# Redesigning a nanobody against an ArsR-family regulator

The target is an ArsR-family DNA-binding transcriptional regulator from Rhodospirillaceae.

Target sequence: MNVNVDRLHEHTARAAALLKALGNDRRLLILCSLVDGEKTVGELETKVGLGQSALSQHLARLRRDGLVATRRAAQHIHYRLASTDVLAVIETLAALYCPGGAGPDGLMRGGPPEAPGETAPKGGG

Starting nanobody, numbered sequentially along the chain: QVQLVESGGGLVQPGGSLRLSCAASGFTSSLKVVAWFRQAPGKEREGVSWLYIKFDYKTYVDSVKDRFTISRHNANNTVYLQMNMLKPEDTAIYYCAAIAGNGHIFREENYNYWGQGTQVTVSS

Backbone model:
Amino acid sequence: MNVNVDRLHEHTARAAALLKALGNDRRLLILCSLVDGEKTVGELETKVGLGQSALSQHLARLRRDGLVATRRAAQHIHYRLASTDVLAVIETLAALYCPGGAGPDGLMRGGPPEAPGETAPKGGG
Amino acid sequence: QVQLVESGGGLVQPGGSLRLSCAASGFTSSLKVVAWFRQAPGKEREGVSWLYIKFDYKTYVDSVKDRFTISRHNANNTVYLQMNMLKPEDTAIYYCAAIAGNGHIFREENYNYWGQGTQVTVSS
Repeated sequence: MNVNVDRLHEHTARAAALLKALGNDRRLLILCSLVDGEKTVGELETKVGLGQSALSQHLARLRRDGLVATRRAAQHIHYRLASTDVLAVIETLAALYCPGGAGPDGLMRGGPPEAPGETAPKGGG
Repeated sequence: QVQLVESGGGLVQPGGSLRLSCAASGFTSSLKVVAWFRQAPGKEREGVSWLYIKFDYKTYVDSVKDRFTISRHNANNTVYLQMNMLKPEDTAIYYCAAIAGNGHIFREENYNYWGQGTQVTVSS
């Protein structure tokens, strides 16, 4: 196996940047809330529980990193997921924290995993 | 490695419906996103609808939202595009395309596999 060190460093940097973008509980909630469809800023404020200024800063970061995209519809801007990387991470997190088939929507409900013996980490969500 | 075959196109009157099918074969476990694109005469190809295969994340271009529905049948590796309330401006060749790698879903250049296209014609 031949490994190009420069390519390895670029892959690691991309992965670290992705993880840093996702390593904020508010940004993760924003991304999870978009799994069932695109949303306006107002809908996201309600789902995530952030004020408009803080939410706008998180959305700007996510858009700059290519994790979300915008679509203009009439007088509103809708945000939607734009990255296979973020979708794959959400899928993985749902598998870890929502066993039993809850899917990525289970991350939005904030419930603990329902599998046998998993009632203990109710604060781990 | 992956082949995509579209079917279900045809001639339909305005207001009518068609269902397009995209059957995938080969190493289909590598696919992450399936999307429909279309190219009308004299226009550039545009994305129409996108589906993340592992769960039910889907989105649409504004002009078809609430009229078109993308869906998936896991048992036969087939993605569908149900097109309702068709308009003459929906006339185009419709292409099924898929991403196996990583990338931005809305950038056409990230789509690794393409079908040959199926013609949809909406005229009275």

All structures and changes in binding are computed predictions, unconfirmed by measurement.

## Y52F and T59Y

If tested, this pair of CDR2 swaps is expected to come out far behind the starting design, our first baseline. In the baseline, Tyr52 rests on target Leu87 and hydrogen-bonds to target Glu91, while Thr59 bonds to target Arg80. Phenylalanine lacks the hydroxyl, and tyrosine is much bulkier than threonine. Either change could matter, but the mutant cannot be placed reliably on the target.

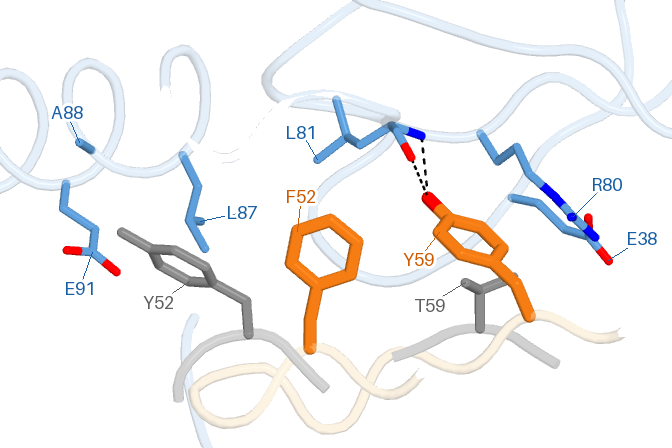
Y52F and T59Y near target Arg80, Leu87 and Glu91, with old side chains gray, new ones orange and target residues blue. In every panel, a dashed line is a polar contact in that particular model; the text counts only contacts that most of the models share.

## W50F and F55S

The binder bearing these CDR2 swaps is predicted to engage the target less tightly than the baseline. Trp50 only grazes target Arg80, and Phe50 makes no lasting contact. Phe55, however, covers target Val35, Leu87, Glu91 and Pro104, whereas serine just brushes Leu87. Uncovering that largely nonpolar patch is the likelier cost, though the swaps are not separated.

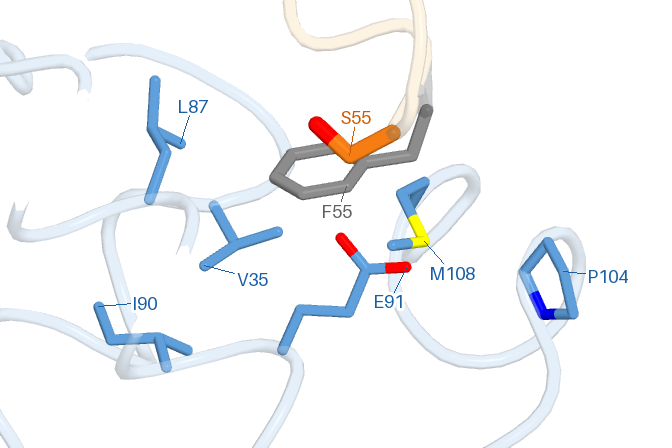
F55S beside target Val35, Leu87, Glu91 and Pro104.

## Y52T and F106V

Applied to the baseline, Y52T with F106V strongly disfavors predicted binding. Two aromatic rings disappear: Tyr52 from target Leu87, and CDR3's Phe106 from target Ala69, Arg80 and Ala82. The short replacements may not reach those surfaces, but there is no dependable structure to check.

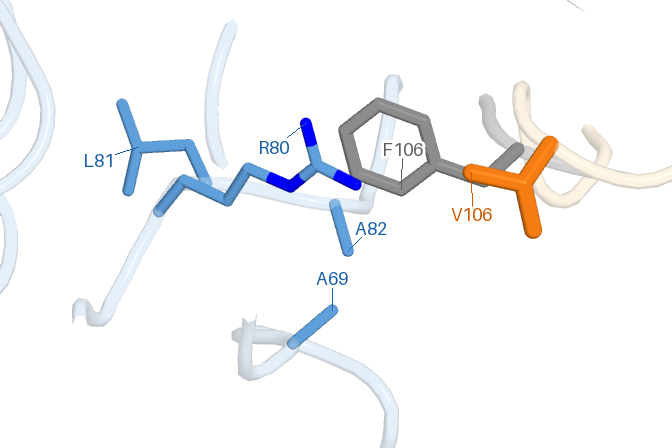
F106V laid onto the baseline pose, near target Ala69, Arg80 and Ala82.

## Y52I and N102K

Carrying Y52I and N102K, the modelled complex appears far less stable than the baseline. Ile52 loses the hydrogen bond to target Glu91 and scarcely reaches Leu87. In CDR3, Asn102 only skims target Thr84 and Asp85; lysine leans on Asp85 but brings its positive charge near target Arg14. Both lost packing and repulsion may contribute.

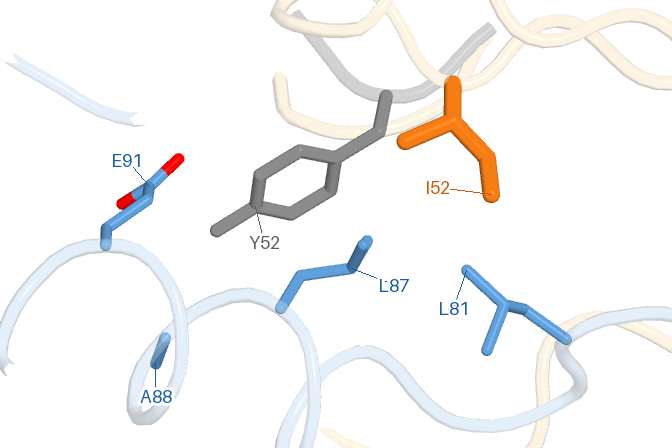
Y52I near target Leu81, Leu87 and Glu91.

## D56G and Y57A

The predicted affinity conferred by these CDR2 swaps exceeds that of the baseline, so this mutant becomes the new baseline. Gly56 gives up a faint contact with target Val35. Tyr57 lies against target Val35 and Leu81 and bonds to the Leu81 backbone, whereas Ala57 touches target Asp36.

Binder Tyr52 takes over the Leu81 contacts, releasing its bond to target Glu91, and CDR1's Lys32 meets target Thr84. Smaller residues may let the loop settle more comfortably.

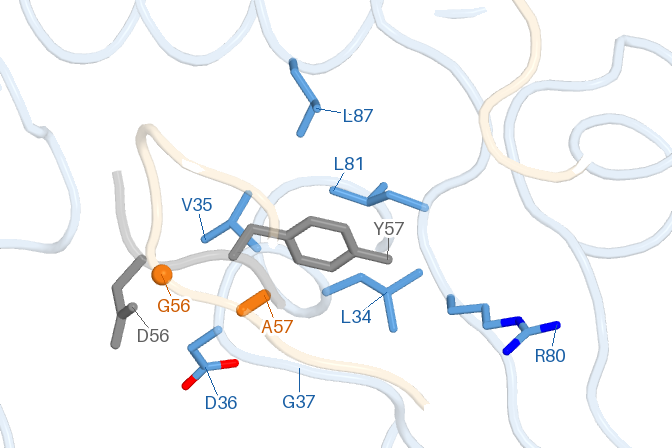
D56G and Y57A near target Val35, Asp36 and Leu81.

## F55N, A57L and I105V

It seems from the prediction that this mutant binds less strongly than the baseline. Asn55 hydrogen-bonds to target Val35 and Glu91 but loses the ring's contacts with Ile90 and Pro104. Leu57 reaches target Leu81 as binder Tyr52 stops packing there, and CDR3's Val105 keeps its backbone bond to target Ala82 but loses Thr84. The new polar bonds apparently cannot repay the lost packing.

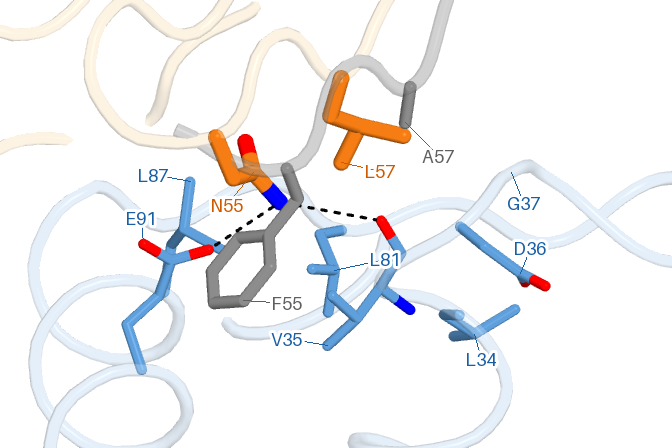
F55N and A57L near target Val35, Leu81 and Glu91.

## Y52P, K54G and F106W

If tested, this trio is expected to come out ahead of the baseline, and all three swaps carry forward. Pro52 surrenders the bond to target Leu81's backbone, and Gly54 loses a salt bridge to target Glu91. Trp106 stays on target Arg80 and Ala82 and bonds to that Leu81 backbone, plausibly through the ring NH that phenylalanine lacks.

The binder shifts: Phe55 trades target Leu87 for Ala94, Ala57 pairs backbones with target Val35, and Asn102 bonds to target Asp85. Tyr52 is dispensable in this setting, although no single swap can claim the gain.

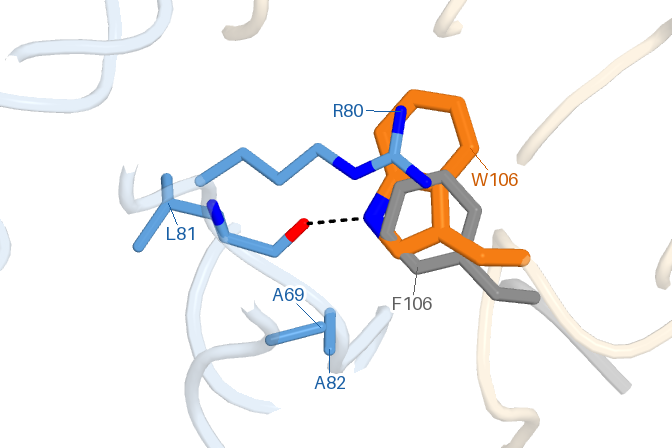
F106W beside target Arg80, Leu81 and Ala82.

## G101L

The binder bearing G101L is predicted to engage the target about as tightly as the baseline, which stays in place. Gly101 in CDR3 bonds through its backbone to target Thr84. Leucine loses that bond and only grazes target Thr84 and Asp85, so its extra bulk seems to find little to hold.

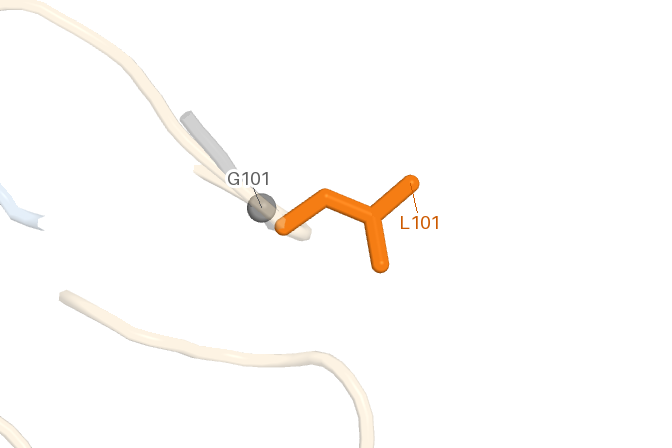
G101L, with no target residue close enough to draw.

## F55L, N102G and H104K

Applied to the baseline, these swaps disfavor predicted binding. Leu55 retains target Ile90, Glu91 and Pro104 but loses target Val35, Ala94 and Gly103. Gly102 forfeits hydrogen bonds to target Arg14 and Asp85. As the binder shifts, Lys104 contacts target Gly66 in place of histidine's partner, Ala82. Thinner contact in both loops probably explains the decline.

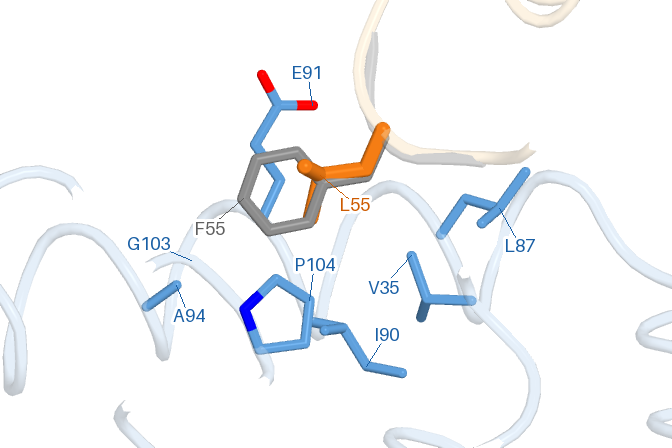
F55L among target Val35, Ile90, Glu91, Ala94 and Pro104.

## F55N, A57S and W106Y

Carrying these swaps, the computed complex appears far less stable than the baseline. Of Phe55's broad target patch, asparagine keeps only Val35. Tyr106 still covers target Arg80 and Ala82 but lacks the Leu81 bond, and the binder moves. Ser57 adds bonds to the target backbone at Val35, Asp36 and Gly37, yet extra hydrogen bonds again seem a poor trade for aromatic packing.

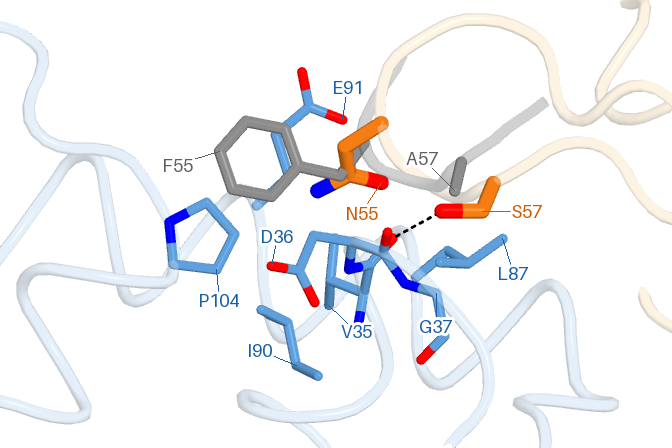
F55N and A57S near target Val35, Asp36, Gly37 and Ile90.

## L51V

The predicted affinity conferred by L51V roughly equals that of the baseline, so Leu51 stays. Neither side chain at this CDR2 position makes lasting contact with the target. Elsewhere, binder Phe55 gains a backbone bond to target Glu91 while Asn102 loses its bond to target Asp85, changes that may cancel.

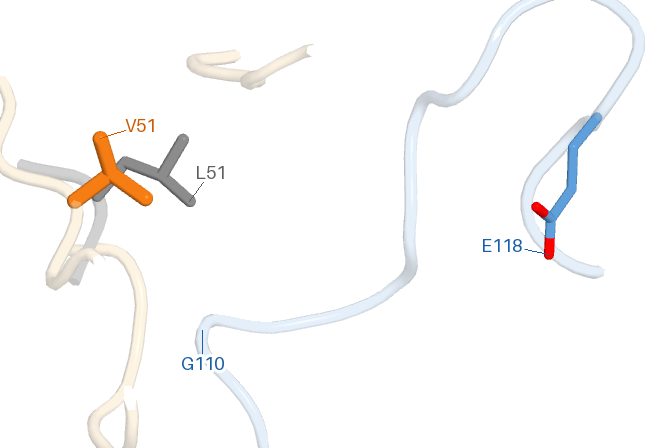
L51V with target Gly110 and Glu118.

## N102S

It seems from the prediction that the N102S mutant binds more strongly than the baseline, which it replaces. Serine keeps asparagine's hydrogen bonds to target Arg14 and Asp85 without pressing against either, and binder Phe55 gains a backbone bond to target Glu91. This lone swap earns the credit, perhaps because a compact, neutral hydroxyl fits more easily beside the two opposite charges.

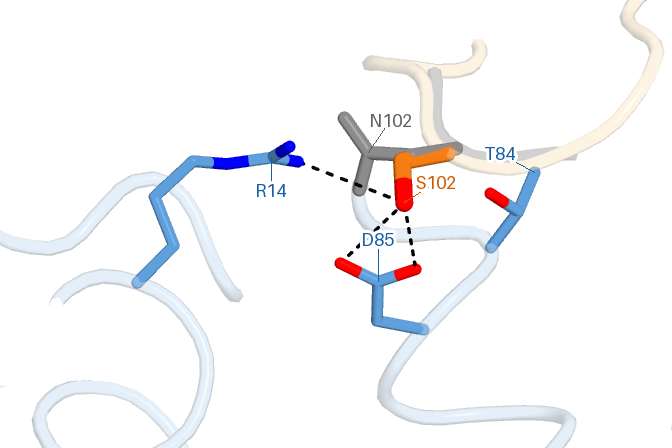
N102S beside target Arg14, Thr84 and Asp85.

## F55E and W106F

If tested, this pair is expected to fall behind the baseline. Glu55 holds only target Glu91 and Pro104, putting a negative charge on a mostly nonpolar patch beside another glutamate. Phe106 regains target Ala69 but loses the Leu81 bond, and the binder shifts. Either swap could be responsible.

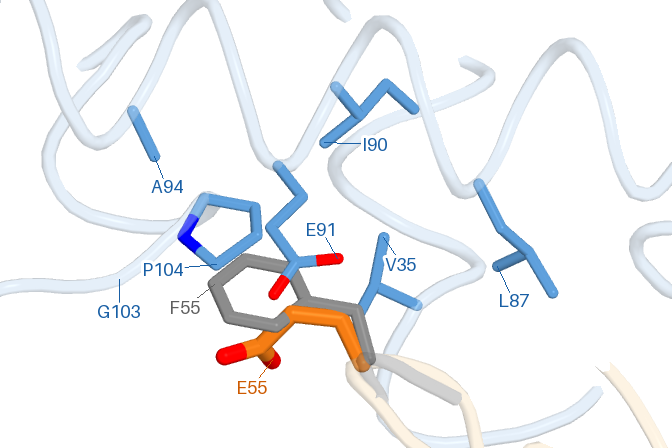
F55E near target Val35, Ile90, Glu91 and Pro104.

## S102D

The binder bearing S102D is predicted to engage the target far less tightly than the baseline. No trustworthy arrangement of the complex emerges. Serine bonds to both target Arg14 and Asp85; aspartate might suit the arginine, but would plausibly be repelled by Asp85.

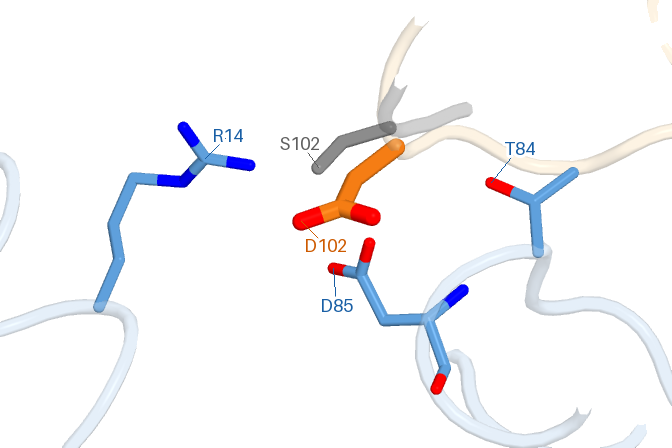
S102D laid onto the baseline pose, near target Arg14, Thr84 and Asp85.

## I99K

Applied to the baseline, I99K strongly disfavors predicted binding. Ile99 in CDR3 sits against target Thr84, and the mutant has no well-defined placement. Lysine may bury an unpartnered charge or disturb the loop's shape.

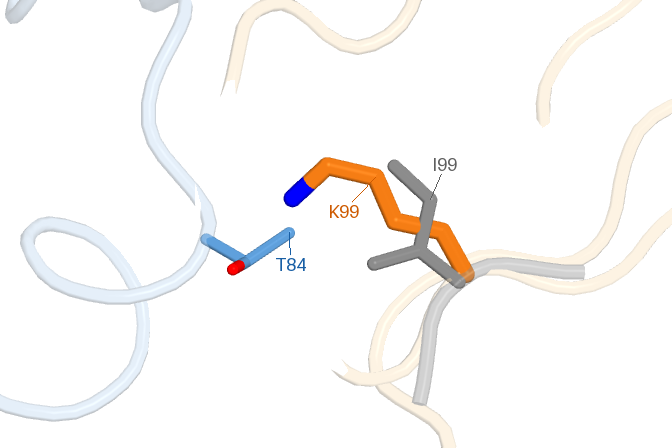
I99K laid onto the baseline pose, beside target Thr84.

## The design with Y52P, K54G, D56G, Y57A, N102S and F106W

The best design overall is the baseline reached with N102S, and it is predicted to bind far better than the starting nanobody.

Final sequence: QVQLVESGGGLVQPGGSLRLSCAASGFTSSLKVVAWFRQAPGKEREGVSWLPIGFGAKTYVDSVKDRFTISRHNANNTVYLQMNMLKPEDTAIYYCAAIAGSGHIWREENYNYWGQGTQVTVSS

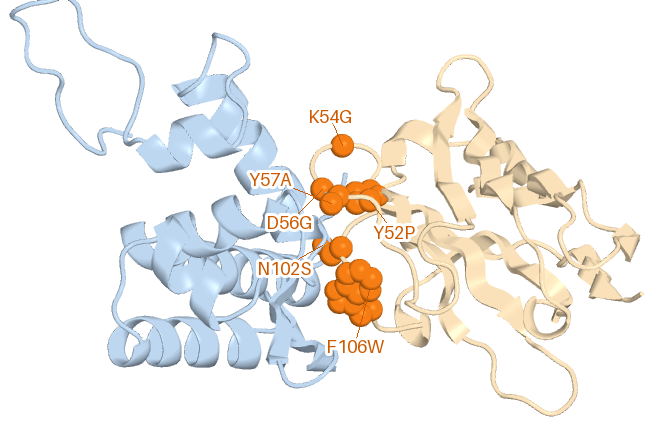
The final complex, with the target pale blue, the binder pale orange and side chains that differ from the start as orange spheres.

## What this target wants

The predictions favor two aromatic anchors on the binder. Phe55 spreads across target Val35, Ile90, Glu91, Ala94, Gly103 and Pro104. Trp106 covers target Arg80 and Ala82 and bonds to the Leu81 backbone. Every mutant that replaces either fares worse, though always with other swaps alongside.

They also favor a CDR3 that lies close to the target, with binder Gly103 and Ile105 pairing backbones with target Thr84 and Ala82, and nonpolar Ile99 against Thr84. Binder position 102 does best with small, neutral serine, which bonds to target Arg14 and Asp85. In CDR2, compact residues at 52, 54, 56 and 57 are favored in the combinations tried, with Ala57 pairing backbones with target Val35. Framework Asp62 adds a salt bridge to target Arg71.

The predictions argue against lysine at binder position 99, aspartate and probably lysine at 102, and smaller or polar replacements for Phe55. Removing Tyr52 calls for care: it succeeds here only in a mutant where Trp106 supplies the bond to target Leu81.